The binder covers a surface of its target, a carboxypeptidase regulatory-like domain-containing protein from Rubinisphaera, where beta strands are bordered by loops and short helical segments. Methionine, alanine and proline lie here among polar and charged side chains.

Target sequence: MACLATLLIAGCGSGDSGPDRYSVSGTVSRDGQPMSAGTIEFHSTTNVAGNAMAQIVDGKFSISSDMGPTAGSYQVRISSVTPQIAPSDPNEAMEAANEPPPKEEIAARFNSETELTAEVGPDKDNSFDFQVESSP

The starting design is a 67-residue minibinder that cannot be placed on the target with confidence.

Starting sequence: GRSSLSASLRRIIVKFFKEYMREMMEKIQKMFRESNGKDPKERRKLRYLYLYLQRKFEDFMEDFDKD

The predicted pose of the binder on its target:
């Protein structure tokens, strides 16, 4: 009777596979202006699988839910050291890492000794706006 | 019309690709954490590889969903 209709019900099989990840997005200002280029890193002390990172472009960053952090508390590091924006293949990305990195320009309290935090969760906007300062 | 089956196939392919990329990215993150305190050049290579793959994943999803 409903042979073709039963074929279409297979589309509702979405279940609880793997830990939930959330999109995160936001802005980064450096010395009161949008940070033109850099890297933002989310570091969990409880679940390293939840760690995430992205490039900052024109004062903004975004990580889709497919690649984003799991729910939890994160220490946030912001760095002026970032790979070339558009490496064309993985060998070029790896070769960029062989060059001596430029000096870190972001003050330690936002980087190596970061005081920045973020809370990621299901009932949150997961939008973060960070203000950082250059090293003296 | 007729493209409803194609859309179902596309959704399945995208699901497998997403799962595969997520697993690979998690493995790279684990390698990055386990390299802590080791050669800074090796850690930088893993970080750059992660950012490259994340970029490629997002480009793929944008092109795949773009009309």
């Amino acid at each position: 009777m409903a042979c073709l209709a039963t074929l279409l019900i297979a589309g509702c099989g979405s279940g609880d596979s793997g830990p939930d990840r959330y999109s995160v997005s936001g802005t980064v200002s450096r010395d009161g202006q949008p940070m033109s280029a850099g890297t933002i890193e989310f570091h969990s002390t409880t679940n390293v699988a939840g760690n995430a990172m992205a490039q900052i472009v024109d004062g903004k960053f975004s990580i889709s839910s497919d690649m984003g952090p799991t729910a939890g508390s994160y220490q946030v590091r912001i760095s002026s050291v970032t790979p070339q924006i558009a490496p064309s293949d993985p060998n070029e990305a790896m070769e960029a890492a062989n060059e001596p990195p430029p000096k870190e320009e972001i003050a330690a309290r936002f980087n190596s000794e970061t005081e920045l935090t973020a809370e990621v969760g299901p009932d949150k906007d997961n939008s973060f706006d960070f203000q950082v300062e250059s090293s003296p | 019309g007729r493209s409803s089956l194609s859309a179902s196939l596309r959704r399945i392919i995208v699901k497998f690709f997403k799962e595969y990329m997520r697993e690979m990215m998690e493995k790279i993150q684990k390698m990055f954490r386990e390299s802590n305190g080791k050669d800074p050049k090796e850690r930088r290579k893993l970080r750059y590889l992660y950012l490259y793959l994340q970029r490629k994943f997002e480009d793929f999803m944008e092109d795949f969903d773009k009309d």

All structures and binding effects described here are computed, not measured. Each variant alters the working design, meaning the best binder so far, and is compared with it.

## Variant 1: R22->H

Binder R22 sits in helix 1, with no assignable contacts in the unplaced starting design. R22->H is predicted to help binding greatly and is carried forward. The binder now adopts a defined position, with H22 against target M67. The compact, mostly neutral ring may suit methionine better than a long, charged arginine does.

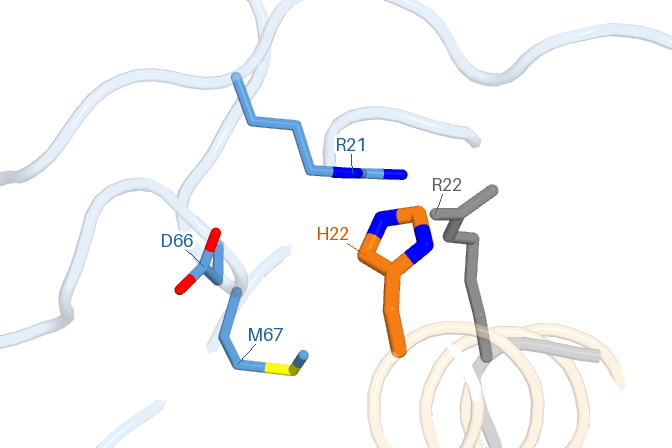
R22->H, with the old side chain gray, the new one orange, and target R21, D66 and M67 blue. Dashes in these pictures mark polar contacts in a single prediction; the description keeps to bonds found in a majority of the models.

## Variant 2: R33->E/K45->R/Y48->R

In helix 1, binder R33 touches target V48 and hydrogen-bonds to its backbone. In helix 2, K45 lies against target M94 and A97, and Y48 against target T82, P83, A96 and A97. Checked in silico, the combination looks like a large downgrade and is dropped. No reliable binding position remains. Arginine at 48 may suit that largely nonpolar patch poorly, but any of the substitutions could contribute.

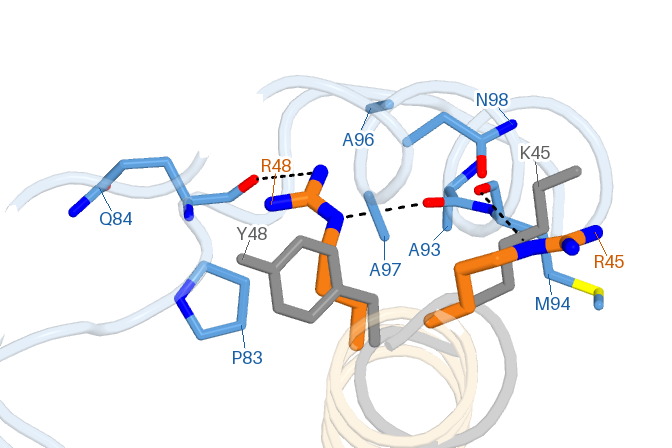
Y48->R and K45->R near target P83, M94, A96 and A97.

## Variant 3: K27->M/R33->F/E42->V

Binder R33, the partner of target V48, changes alongside K27 in helix 1 and E42 in helix 2, both without lasting target contacts. The set is computed to be strongly unfavorable and is discarded. The binder's placement becomes uncertain, perhaps because phenylalanine cannot replace the arginine's hydrogen bond, though that effect is not isolated.

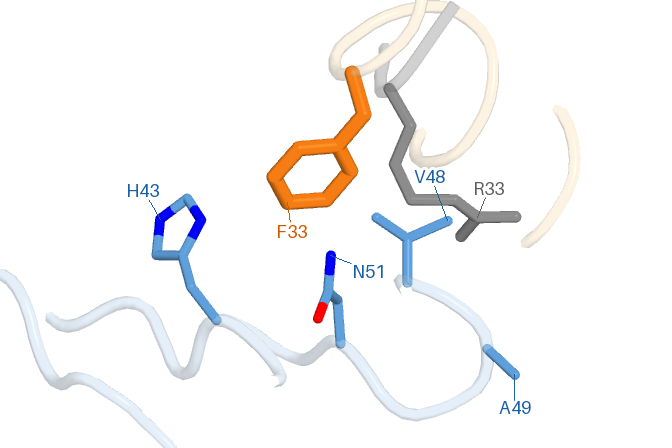
R33->F near target H43, V48, A49 and N51.

## Variant 4: R33->E

Here binder R33, bonded to the target V48 backbone, reverses charge alone. The substitution hurts predicted binding, so arginine stays. E33 hydrogen-bonds to target H43 and N51, but binder H22 leaves target M67 and binder Q29 loses its bond to target N51. These shifts may outweigh the gains. The damage is milder than in variant 2, suggesting that the helix 2 substitutions added to that loss.

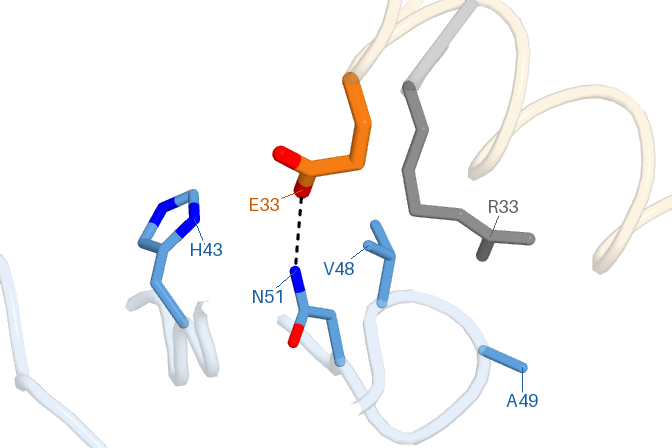
R33->E beside target H43, V48 and N51.

## Variant 5: Q29->F

Binder Q29, in helix 1, rests on target N51 and hydrogen-bonds to its backbone. In silico, Q29->F looks like an upgrade, and it joins the working design. The ring spreads across target H43, N51, A52 and M53, while binder F32 reaches target E41 and binder R33 trades target V48 for a bond to N51. Burying this broader surface probably more than repays the lost glutamine bond.

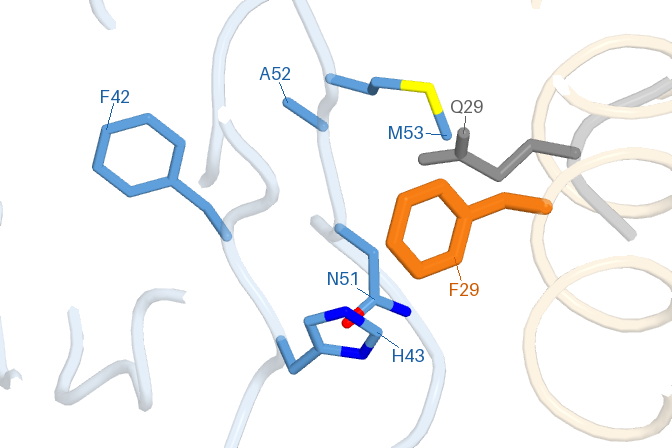
Q29->F among target H43, N51, A52 and M53.

## Variant 6: R33->Y/L49->N/Y50->F

Binder R33 now hydrogen-bonds to target N51. In helix 2, Y50 leans on target M53, and L49 has no regular partner. This trio is predicted to be very unfavorable and is set aside. The binder no longer docks convincingly. Losing the arginine may matter, as may asparagine's weak tendency to form helices, but the causes cannot be separated.

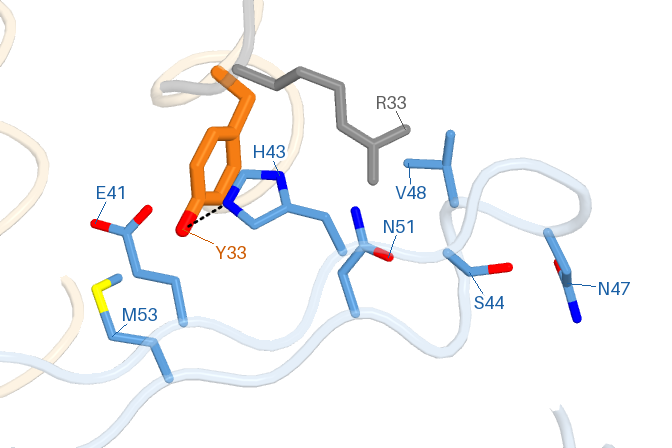
R33->Y with target H43, V48 and N51.

## Variant 7: N36->D/K41->M/Y50->L

Binder N36, in the loop between helices, grazes target R77. In helix 2, K41 brushes target A97 and P101, and Y50 contacts target M53. Together the substitutions neither help nor hurt modelled binding, and none is kept. D36 forms a salt bridge with target R77, M41 meets target P101, and L50 stays on target M53. Losses elsewhere, including binder K45's contact with target M94, may offset the gains.

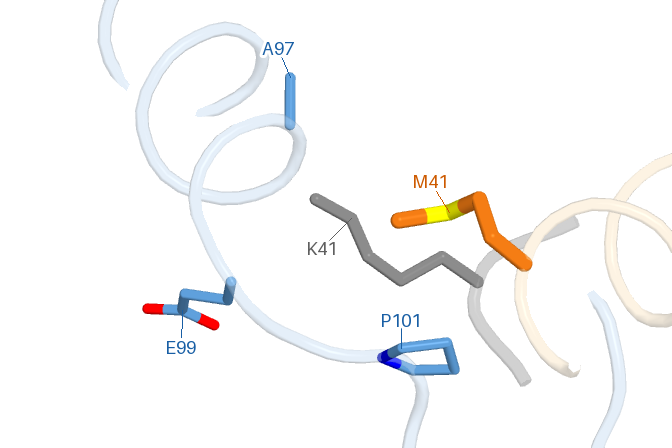
K41->M near target A97, E99 and P101.

## Variant 8: F29->E/F32->G

In helix 1, binder F29 covers target H43, N51, A52 and M53, while F32 covers target E41 and M53. Computationally, the pair looks like a major downgrade and is rejected. No dependable complex emerges. The likely cause is lost aromatic packing, possibly compounded by glycine loosening the helix.

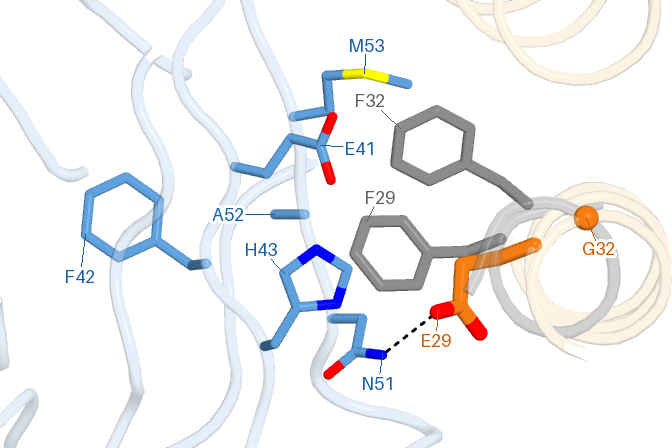
F29->E/F32->G with target E41, H43, N51 and M53.

## Variant 9: F29->Y

This substitution adds a hydroxyl to the binder ring lying over target H43, N51, A52 and M53. F29->Y is strongly unfavorable for predicted binding, so phenylalanine remains. Y29 hydrogen-bonds to target E41 and H43 but leaves A52, and binder R33 and R44 lose hydrogen bonds. Accommodating the hydroxyl probably shifts the ring and costs it its surrounding water. New hydrogen bonds need not mean a better interface.

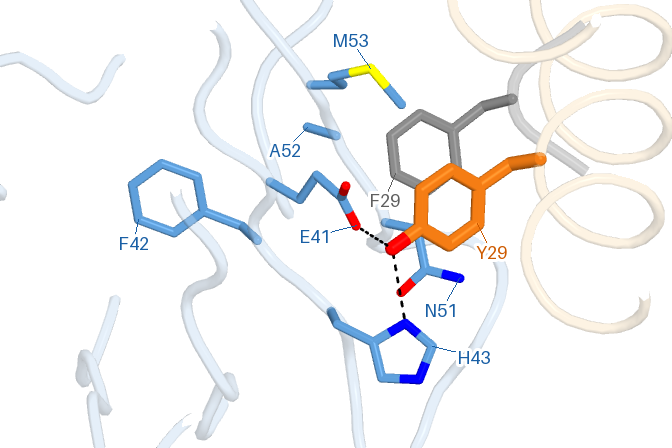
F29->Y among target E41, H43, N51, A52 and M53.

## Variant 10: E23->K

Binder E23, in helix 1, makes no persistent target contact. Reversing its charge neither helps nor hurts computed binding, and the working design stands. K23 also finds no partner, which probably explains the indifference.

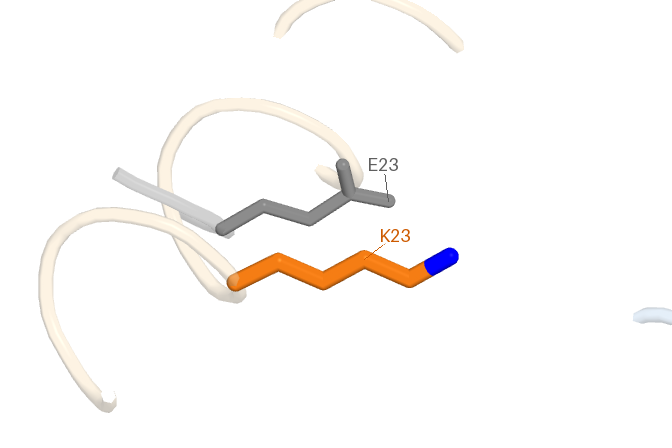
E23->K, with no target residue close enough to draw.

## Variant 11: L51->F

Binder L51, in helix 2, nestles against target M53, A54, Q55 and P83. When modelled, L51->F looks like an upgrade and is adopted. Phenylalanine keeps those partners and adds target T39, while binder Y50 gains a hydrogen bond to the target M53 backbone. Some contacts elsewhere lapse, but the larger ring probably fills the space between strands and loop more completely.

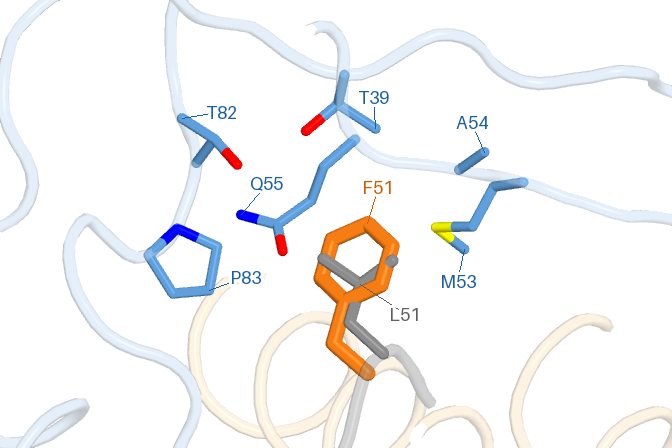
L51->F among target T39, M53, A54, Q55 and P83.

## Variant 12: K15->E/E19->Y

In helix 1, binder K15 forms a salt bridge with target D16, and E19 skims target D16 and S17. The pair is predicted to be neutral and is not retained. Neither new side chain holds on to the target, suggesting that this peripheral salt bridge is worth little.

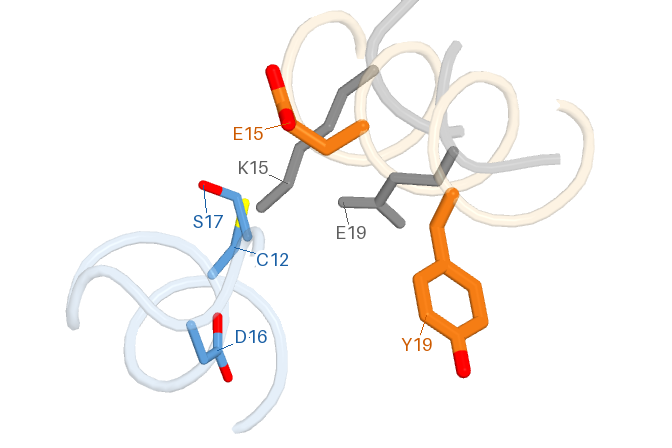
K15->E/E19->Y near target C12, D16 and S17.

## Variant 13: R44->L/R47->K

Both binder arginines belong to helix 2. R44 touches target A97 and P101 and bonds to the backbone of E99 and P100; R47 pairs with target E41 and touches V81. The substitutions help predicted binding, and both are carried forward.

L44 settles on target T82, P83 and P101. K47 keeps the salt bridge, lies against target T39 and P83, and hydrogen-bonds to target T39, S79 and the V81 backbone. Leucine plausibly suits the prolines, while lysine's compact charged tip fits a cluster of oxygen atoms. Their separate contributions are unknown.

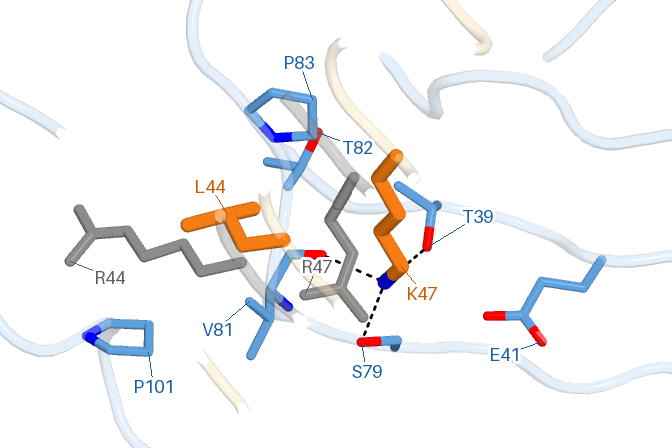
R44->L/R47->K with target T39, E41, S79, V81, P83 and P101.

## Variant 14: Y50->I

Binder Y50 both presses on target M53 and bonds to its backbone. Checked in silico, Y50->I looks like a downgrade, so tyrosine stays. Isoleucine still touches the methionine but cannot supply the hydrogen bond, and binder E58 leaves target M67. The missing bond may explain the cost. Leucine passed without net harm in variant 7, but it came with other substitutions and before that bond appeared.

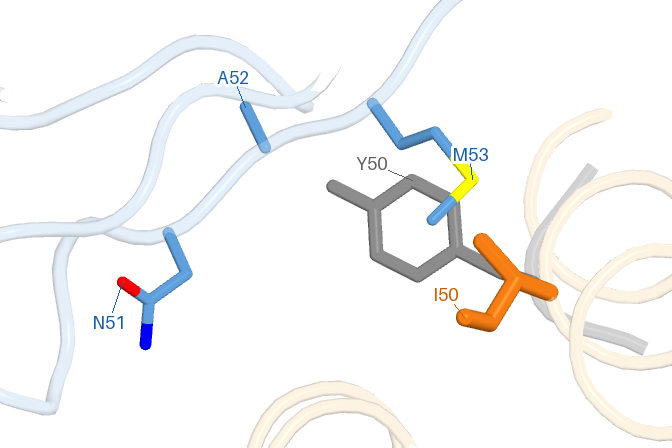
Y50->I beside target N51, A52 and M53.

## Variant 15: E19->D

Binder E19 now rests against target S17. Shortening it is predicted neither to help nor to hurt, and glutamate is retained. D19 hydrogen-bonds to the same serine, probably gaining little over bonding with water.

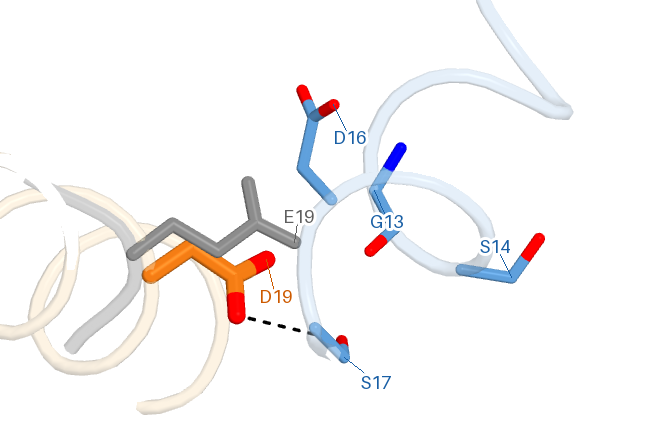
E19->D near target S14, D16 and S17.

## Variant 16: K41->N

Binder K41 touches target N98 and P101 and bonds to the N98 backbone. K41->N is neutral for modelled binding and is not adopted. Asparagine keeps only the proline contact, so the backbone bond appears dispensable.

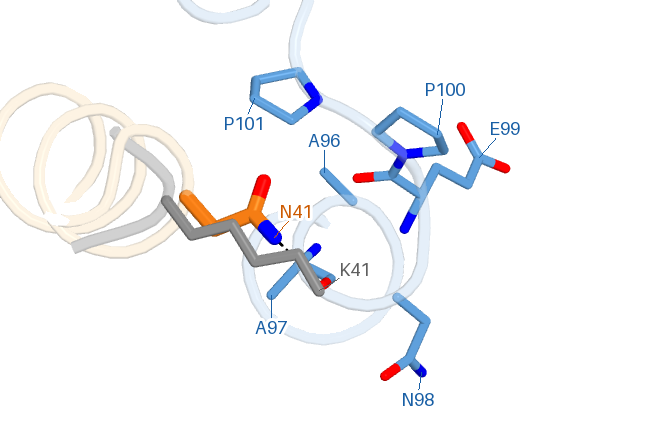
K41->N near target A97, N98 and P101.

## Variant 17: Y20->V

Binder Y20, in helix 1, has no consistent target partner. In silico, Y20->V looks like a wash, leaving the working design unchanged. Valine makes no lasting contact either, as expected for a position outside the interface.

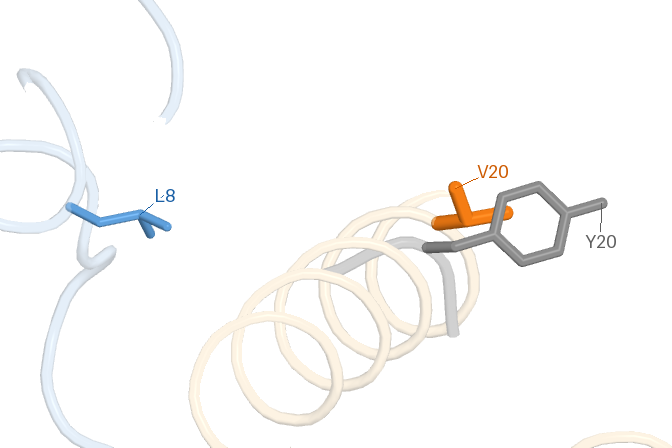
Y20->V with target L8.

## Variant 18: N36->D/Y48->A/D65->Y

Binder N36 only just reaches target R77. In helix 2, Y48 lies on target P83 and P87, while D65 has no stable contact. The combination is predicted to be favorable and becomes the working design. D36 forms a salt bridge with target R77, A48 still touches target P83, and Y65 remains unengaged. Binder E26 also regains a salt bridge with target R21.

Charge pairing and reduced bulk may both help. However, the same D36 bridge accompanied no net gain in variant 7, so no single substitution can take the credit.

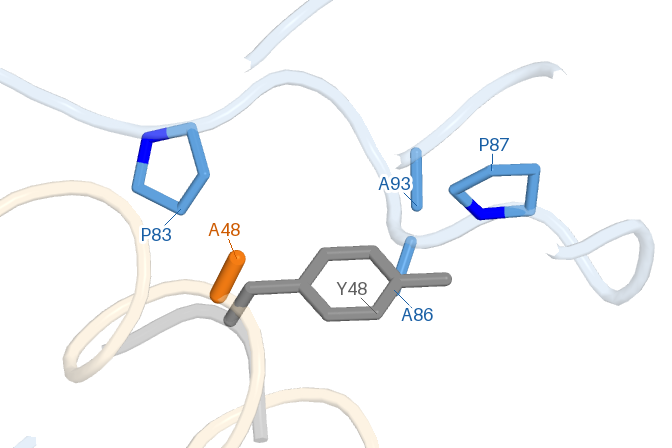
Y48->A near target P83, A86, P87 and A93.

## What the target wants

Variant 18 is the best design overall, carrying R22->H/Q29->F/N36->D/R44->L/R47->K/Y48->A/L51->F/D65->Y. Its interface is modelled with confidence, and its predicted binding is far better than that of the starting design.

Final sequence: GRSSLSASLRRIIVKFFKEYMHEMMEKIFKMFRESDGKDPKERLKLKALYFYLQRKFEDFMEDFYKD

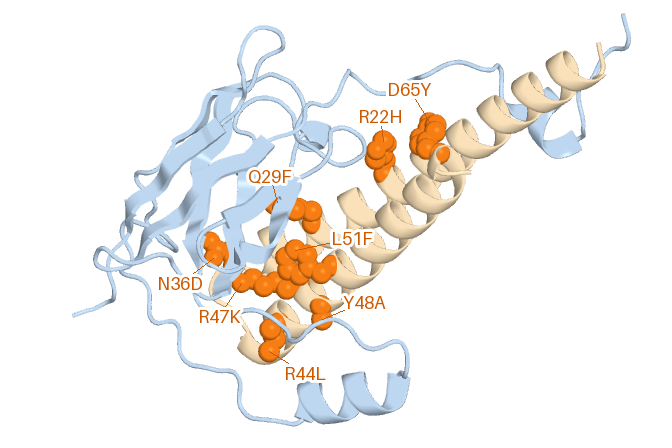
The whole final complex, with the target pale blue, the binder pale orange, and side chains that differ from the start as orange spheres.

The predictions favor aromatic packing around target M53. Binder positions 29 and 51 prefer phenylalanine, and position 50 prefers a tyrosine that also bonds to the target backbone. Nearer target R21 and D66, binder position 22 prefers histidine to arginine. Single substitutions support all of these choices, along with arginine over glutamate at 33.

Evidence from grouped substitutions is less direct. It favors keeping binder F32, placing leucine at 44 against target T82 and P83, and using lysine at 47 to reach target T39, E41 and S79. An acid at binder position 36 complements target R77, and alanine suffices at 48.

The predictions disfavor tyrosine at binder position 29, isoleucine at 50, and removing the rings at 29 and 32 together, and every variant that replaces R33 fares worse. The substitutions tried at binder positions 15, 19, 20, 23 and 41 make little computed difference. Overall, the modelled interface rewards close packing supported by well-placed polar groups, and an added hydrogen bond alone is no assurance of improvement.